A tyrosine stands on one helix of the target, with an alanine and a phenylalanine on one side of it and two glutamates on the other, where a greasy surface meets a charged one. The target is a helix-turn-helix domain-containing protein from Flavobacteriaceae, possibly just one domain of it, and the binder is a nanobody. Every structure and binding change here is computed from modelled interfaces, and none is measured.

Target: MSESFSLELKNKLEHLMSSEKLYLRHELRLDDIAELLDISRHHASQVINENFNLNFYDFVNAYRIEEAKAKLCSGFENSSESISDIAYQCGFNNRVSFYKAFKKITHTTPTEFMIRAA

Starting nanobody: QVQLVESGGGLVQSGDSLRLSCTASGRIKSINGWGWYRQAPGKRRELVADILFYPKTFYADSVKGRFTISRDNTKDTVYLQMNSLKPEDTAVYYCNALDIRLGEEYWGKGTQVTVSS

The two are predicted to dock like this:
Amino acid sequence: MSESFSLELKNKLEHLMSSEKLYLRHELRLDDIAELLDISRHHASQVINENFNLNFYDFVNAYRIEEAKAKLCSGFENSSESISDIAYQCGFNNRVSFYKAFKKITHTTPTEFMIRAA
Amino acid sequence: QVQLVESGGGLVQSGDSLRLSCTASGRIKSINGWGWYRQAPGKRRELVADILFYPKTFYADSVKGRFTISRDNTKDTVYLQMNSLKPEDTAVYYCNALDIRLGEEYWGKGTQVTVSS
Repeated sequence: MSESFSLELKNKLEHLMSSEKLYLRHELRLDDIAELLDISRHHASQVINENFNLNFYDFVNAYRIEEAKAKLCSGFENSSESISDIAYQCGFNNRVSFYKAFKKITHTTPTEFMIRAA
Repeated sequence: QVQLVESGGGLVQSGDSLRLSCTASGRIKSINGWGWYRQAPGKRRELVADILFYPKTFYADSVKGRFTISRDNTKDTVYLQMNSLKPEDTAVYYCNALDIRLGEEYWGKGTQVTVSS
């Protein structure tokens, strides 16, 4: 795929992720990205790898964790919400996958992150 | 091997502005995100702002509306524009960079910002 077309798809993907918050969908699949961009599944993977240097899993989880950081820092202490509630709101299906992604991206735990951000 | 160097710190008066810069050197091909942290004497290091993918940014509540993070990918540089500075903003400011694929995190040595009343 040409460099200019790949860049066009990168920009469209970034817009879709931010404006429609696709990363919050619990069952978001690479096929969904491919359909939205009107390209093959292979080309969707290629766009993500070439433009972000990430696989699909890490790409989506990076967006999800940025959302989680915002929720953990804004008013979480004054809420009855659990960390598992935050994980679910951010598109994760279980606590284990959330903690793994959170640690990989932030190099700390959600609890320690809240302490640093407080 | 990646090295981060902060610059732009200094002594300013309350209400002033400063712009911090942080430039990565070495072979940098996969910085996915950047952050600014600060640490005041006797306090924990806190996250001030970060930027991952356009337009996703994070700001601590204490700096929202006053500070702006931005990045220049052609220069491997992240910036922190700090407006309406307060004595409470006095701290050492650290630059941070993330390589998510490799699970690596890089830190600068920090730059002092001192805001006098």

Numbering is sequential along each chain, not by an antibody scheme. That tyrosine is the target's Tyr63, and the nanobody meets it with CDR2, while CDR1 and CDR3 also reach the target. Each step applies swaps to the reference, the best design so far.

## Step 1: CDR1 and CDR2

The nanobody takes leucine in place of Asn32, leucine in place of Phe53 and glutamate in place of Tyr54. It is predicted to bind much more weakly, and the reference stands.

Asn32 had hydrogen-bonded to the backbone of target Phe52, which a leucine side chain cannot do. Phe53 had nestled among the target's Phe52, Leu54, Phe59, Ala62 and Tyr63, a patch that leucine may fill less well. The variant has no reliable pose, and no single swap can be blamed.

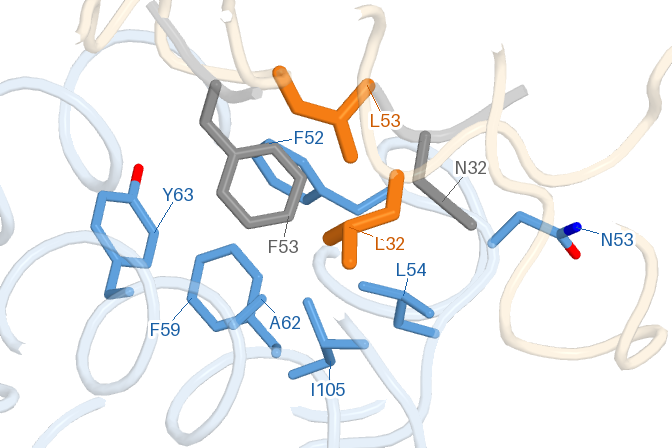
Leucines in place of Asn32 and Phe53 near target Phe52, Leu54 and Tyr63, with old side chains gray, new ones orange and target residues blue. Each close-up shows one of several predicted models, with close polar atoms joined by dashes; a bond that most other predictions lack is treated as absent in the text.

## Step 2: Positions 50 and 52

With serine in place of Asp50 and glutamine in place of Leu52, predicted affinity is far lower, so both are discarded.

In the reference, Asp50 forms a salt bridge with target Lys69, despite lying near the like-charged Glu66, and Leu52 rests against target Ala62 and Glu66. The model cannot place the variant with confidence. Losing the charge pair, the nonpolar contact or both could be responsible.

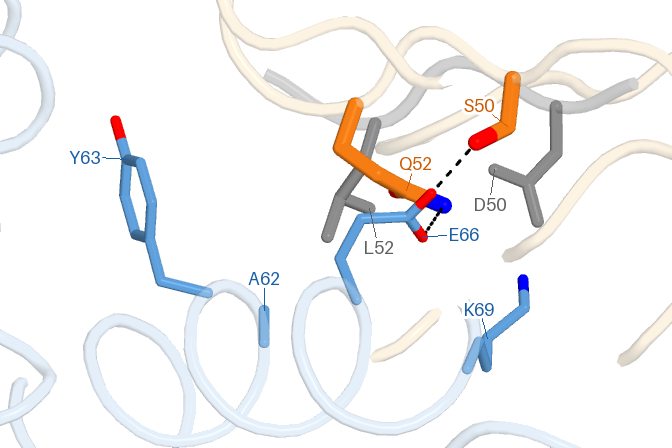
Serine in place of Asp50 and glutamine in place of Leu52, beside target Ala62, Glu66 and Lys69.

## Step 3: CDR2 and CDR3

Lysine in place of Tyr54, serine in place of Lys56 and proline in place of Gly103 are together predicted to weaken binding greatly. None is kept.

Lys56 had a hydrogen bond to target Tyr23 and a salt bridge to Glu67. Serine keeps only the packing against target Tyr63 and Glu66. The new Lys54 adds backbone hydrogen bonding with target Glu14 and Tyr63, while Pro103 grazes target His107. Lost polar contacts or a stiffened CDR3 might contribute, but the swaps cannot be separated.

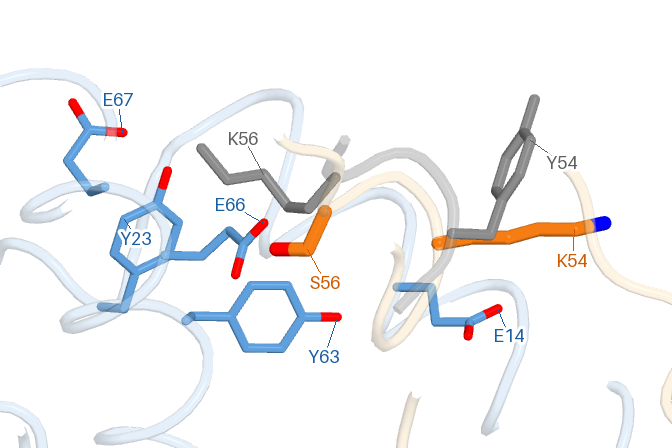
Lysine in place of Tyr54 and serine in place of Lys56, near target Glu14, Tyr23, Tyr63 and Glu67.

## Step 4: Positions 100 and 104

CDR3 receives alanine in place of Ile100 and asparagine in place of Glu104. This design is predicted to bind far worse and is dropped.

Ile100 had lain against the target's Leu54 and Ile105, whereas Glu104 hardly reached target His107. No dependable pose emerges. Shrinking a hydrophobic contact to a methyl group is the likelier cause, though it is not isolated here.

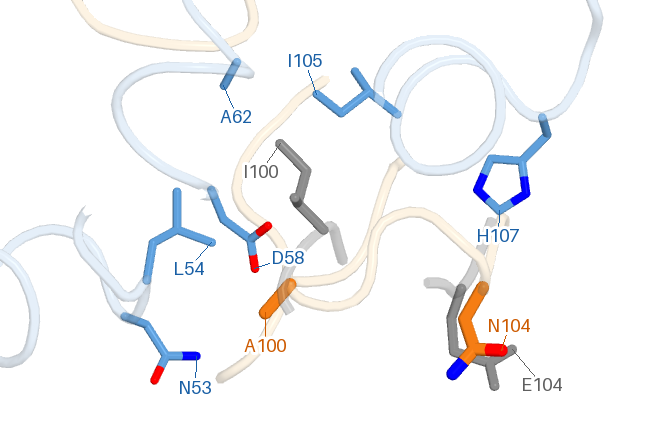
Alanine in place of Ile100 and asparagine in place of Glu104, with target Leu54, Ile105 and His107.

## Step 5: Position 100

Proline in place of Ile100, on its own, is predicted to weaken binding sharply. The reference keeps its isoleucine.

The model again finds no convincing pose. Proline reaches less far and restricts the backbone, so it may both forfeit the contact with target Leu54 and Ile105 and distort the loop.

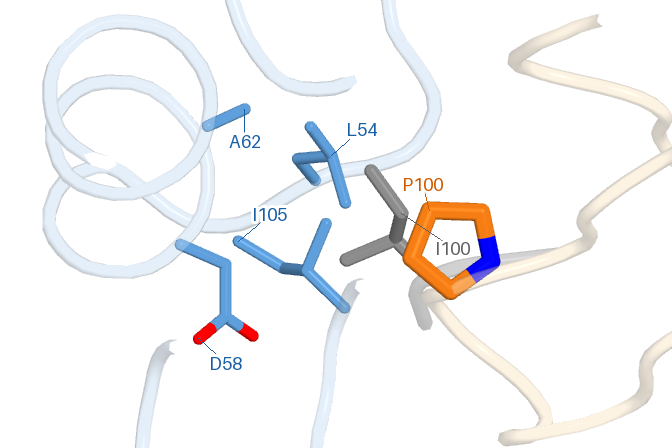
Proline in place of Ile100, near target Leu54, Asp58, Ala62 and Ile105.

## Step 6: Position 52

With glutamate in place of Leu52, the nanobody is predicted to bind much more weakly, and the swap is rejected.

The complex is too uncertain to show new contacts, but the old ones suggest a reason. Leucine covers target Ala62 and Glu66, so glutamate would bring negative charge to a nonpolar spot beside another acid.

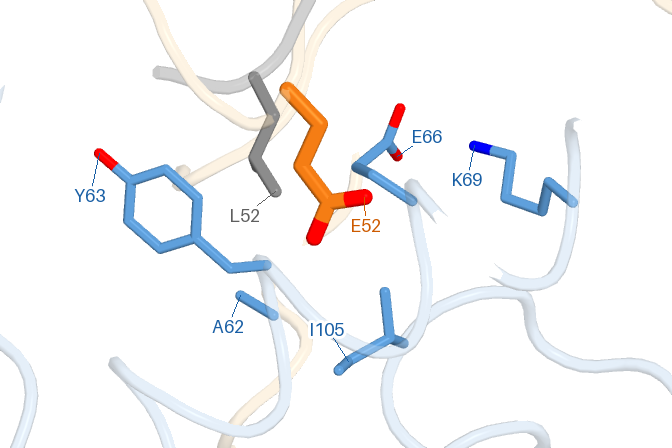
Glutamate in place of Leu52, near target Ala62, Tyr63 and Glu66.

## Step 7: Positions 54, 56 and 103

Glycine in place of Tyr54, valine in place of Lys56 and serine in place of Gly103 give a design that is predicted to bind more tightly. It becomes the reference.

Valine packs against target Tyr63 and Glu66 without lysine's bonds to Tyr23 and Glu67, so those bonds are evidently dispensable and cannot alone explain step 3. Gly54 and Ser103 make only glancing contacts, and the nanobody's Ser30 gains a hydrogen bond to target Asn53. A compact nonpolar group may suit the tyrosine ring, but the credit belongs to the set.

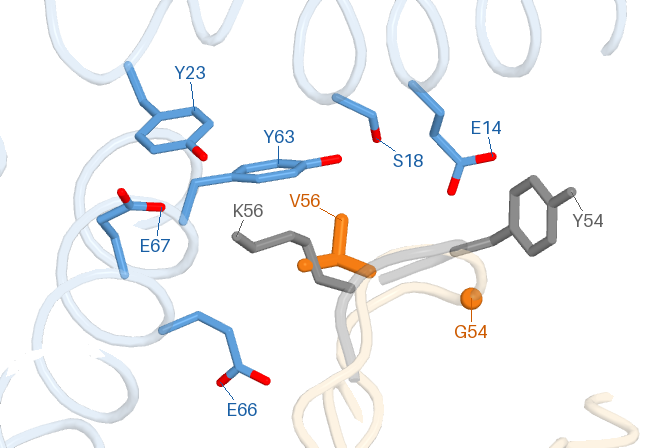
Glycine in place of Tyr54 and valine in place of Lys56, with target Glu14, Tyr63 and Glu66.

## Step 8: Along CDR2

The swaps are arginine in place of Asp50, asparagine in place of Gly54 and methionine in place of Phe58. Predicted affinity is much lower, and the reference is unchanged.

No trustworthy pose is found. Arginine would put a positive charge where aspartate paired with target Lys69. Methionine removes the flat ring that lay across target Lys69, Ala70 and Cys73. Either could matter, as could the loss of glycine's flexibility.

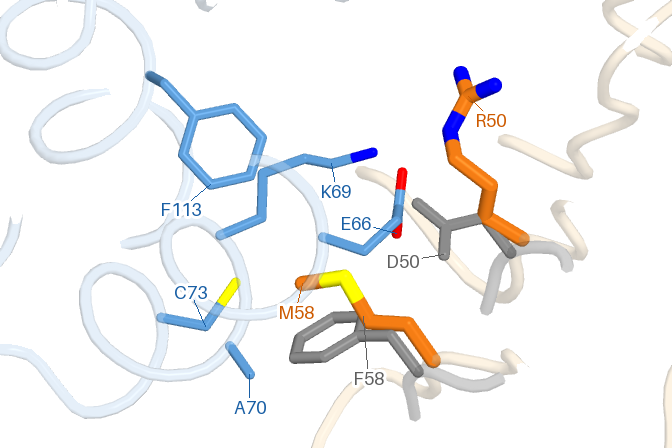
Arginine in place of Asp50 and methionine in place of Phe58, near target Lys69, Ala70 and Cys73.

## Step 9: Positions 55, 57 and 100

Tyrosine in place of Pro55, valine in place of Thr57 and leucine in place of Ile100 are predicted to make the nanobody bind far worse. They are not carried forward.

Tyr55 extends proline's contact with target Glu14 to His15 and Ser18, and Val57 meets target Tyr63. Leu100 keeps target Leu54 and Ile105 but trades Asp58 for Ala62. The whole pose shifts, however, breaking the hydrogen bonds from Ser30 and Asn32 to target Asn53 and Phe52. The added packing apparently does not repay that displacement.

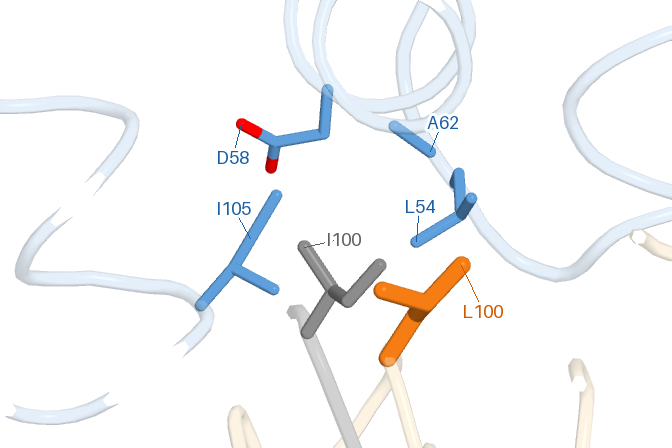
Leucine in place of Ile100, among target Leu54, Asp58, Ala62 and Ile105.

## Step 10: All three loops

With tyrosine in place of Asn32, asparagine in place of Thr57 and asparagine in place of Ser103, the design is predicted to bind much more weakly and is set aside.

Its pose is unresolved. Thr57 and Ser103 had only skimmed the target, so suspicion falls on Asn32, whose bond to the backbone of target Phe52 a bulky tyrosine probably cannot reproduce.

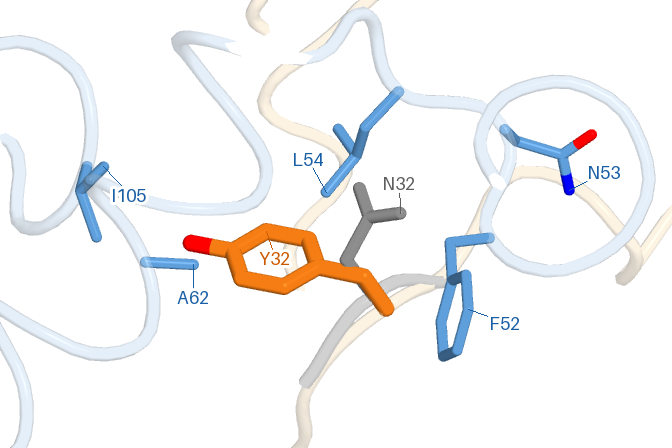
Tyrosine in place of Asn32, near target Phe52, Asn53 and Leu54.

## Step 11: Positions 30, 56 and 103

Glutamine in place of Ser30, methionine in place of Val56 and leucine in place of Ser103 are predicted to weaken binding considerably. The reference stays.

Gln30 still touches target Asn53 but loses the hydrogen bond. Met56 has the same partners as valine, while Leu103 and the unchanged Leu98 gain packing on target Lys104 and Ile105 respectively. These modest differences do not explain so large a drop.

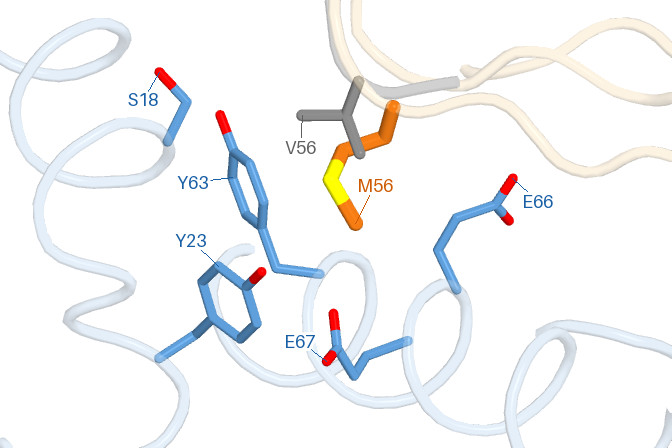
Methionine in place of Val56, beside target Tyr63 and Glu66.

## Step 12: Position 105

With glutamine in place of Glu105, the nanobody is predicted to bind better, and this becomes the reference.

Both side chains rest on target His107, and the swap removes a charge while preserving shape. Elsewhere, Phe58 gains target Phe113, Leu98 gains target Ile105, and Ser103 hydrogen-bonds to the backbone of target Lys104. Ser30 loses its hold on target Asn53, and Arg44 its packing on target Ile115. The neutral amide may let CDR3 settle more snugly.

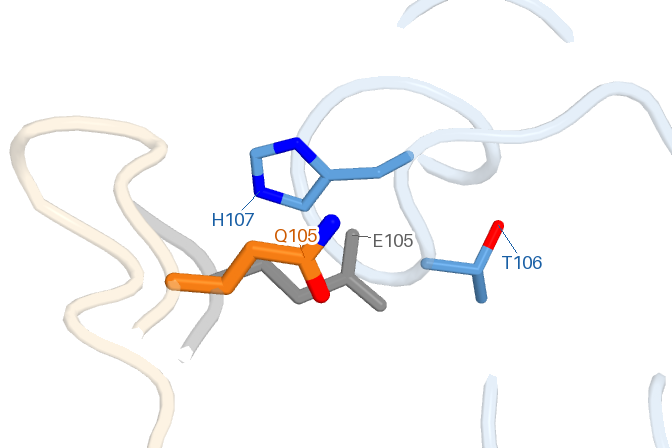
Glutamine in place of Glu105, next to target Thr106 and His107.

## Step 13: Position 101

Asparagine in place of Arg101 is predicted to weaken binding greatly, so arginine remains.

Arginine only brushes the target's Asn53, Leu54, Asp58 and Lys104, and asparagine makes no consistent contact. Such light contacts hardly account for the loss, though a long, positive side chain may be attracted to Asp58 from a distance.

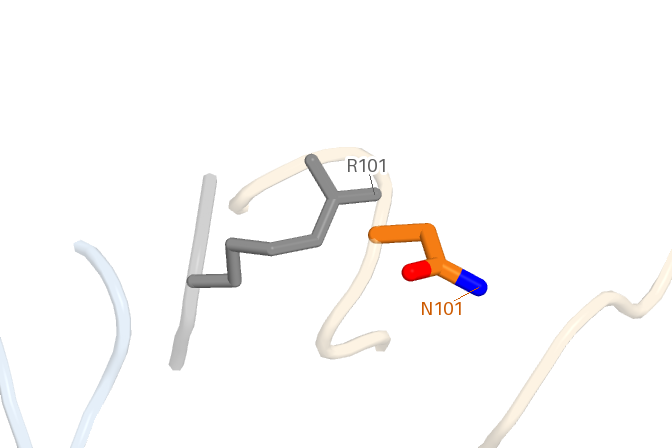
Asparagine in place of Arg101, with no target residue near enough to draw.

## Step 14: Positions 30 and 98

For isoleucine in place of Ser30 with arginine in place of Leu98, predicted affinity is far lower. Neither is kept.

Ile30 packs on target Asn53, but Arg98 gives up leucine's contact with target Ile105 and sits near the positive Lys69. Phe58 also loses its contact with that lysine. Charge repulsion is a plausible cause, although the swaps come as a pair.

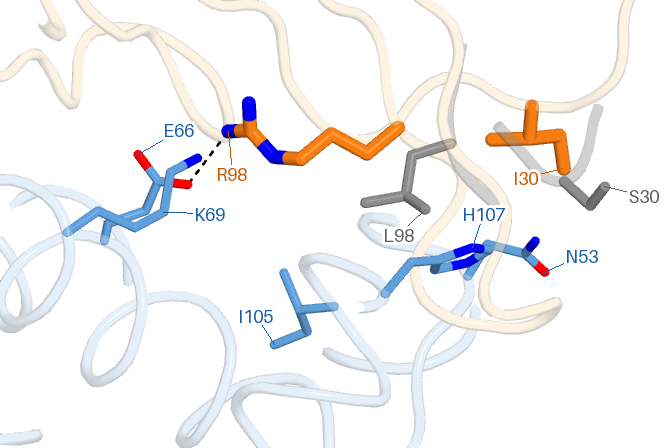
Isoleucine in place of Ser30 and arginine in place of Leu98, with target Asn53, Lys69 and Ile105.

## Step 15: Position 101 again

Lysine in place of Arg101 leaves predicted affinity essentially unchanged, and the reference is retained.

Lysine grazes the same target residues as arginine, and neighbouring Ile100 picks up target Asp58. Set against step 13, this suggests that length or positive charge matters here more than arginine's particular shape.

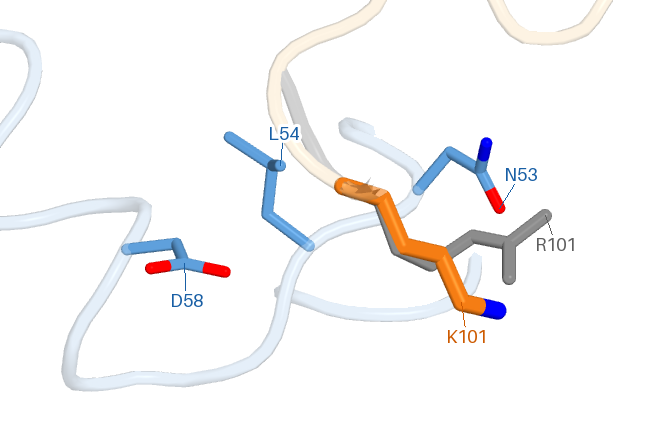
Lysine in place of Arg101, near target Asn53, Leu54 and Asp58.

## Step 16: Positions 33 and 101

Leucine in place of Gly33, together with lysine in place of Arg101, is predicted to strengthen binding. Both enter the reference.

Since the lysine alone made no clear difference, leucine probably supplies the gain. Glycine had no steady contact, whereas Leu33 lightly touches target Glu66, Lys69 and Ile105, perhaps filling a gap. Leu52 also reaches target Tyr63, Ile100 meets target Asp58, and Ser103 gains a backbone hydrogen bond with target His107.

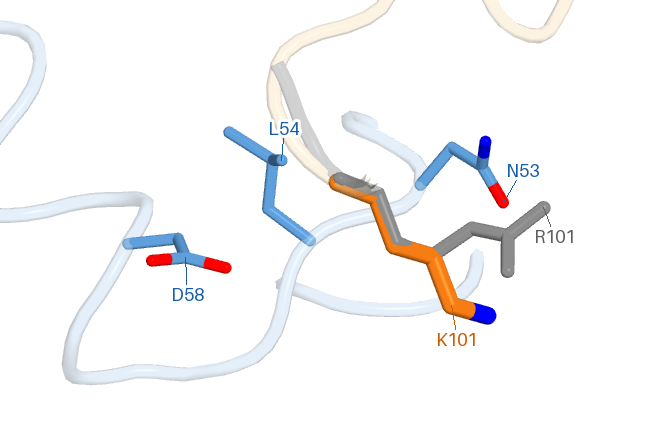
Lysine in place of Arg101 in the two-swap variant, with target Asn53, Leu54 and Asp58.

The best design overall comes from step 16. It carries Leu33, Gly54, Val56, Lys101, Ser103 and Gln105, has a confidently modelled interface, and is predicted to bind far more tightly than the start.

Final nanobody: QVQLVESGGGLVQSGDSLRLSCTASGRIKSINLWGWYRQAPGKRRELVADILFGPVTFYADSVKGRFTISRDNTKDTVYLQMNSLKPEDTAVYYCNALDIKLSEQYWGKGTQVTVSS

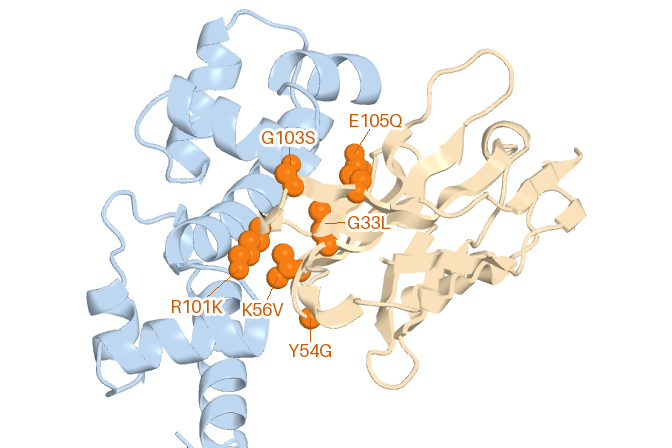
The final complex, with the target pale blue, the nanobody pale orange and side chains that differ from the start as orange spheres.

The predictions favor a nonpolar core on the binder: aromatic Phe53 in the patch between target Phe52 and Tyr63, Leu52 and compact Val56 by target Tyr63 and Glu66, Phe58 across target Lys69 to Cys73, and Leu98 and Ile100 against target Ile105. Leu33 appears to help at its edge. Around that core, they favor Asn32 bonding to the target backbone, Asp50 pairing with target Lys69, a long basic residue at 101, and small Ser103 and neutral Gln105 by target His107.

The clearest things to avoid are an acid at binder position 52, proline at 100 and a short neutral side chain at 101. Evidence from combined swaps also argues, less firmly, against positive charge near target Lys69, replacing the binder's Asn32, and extra packing that moves the binder out of its pose.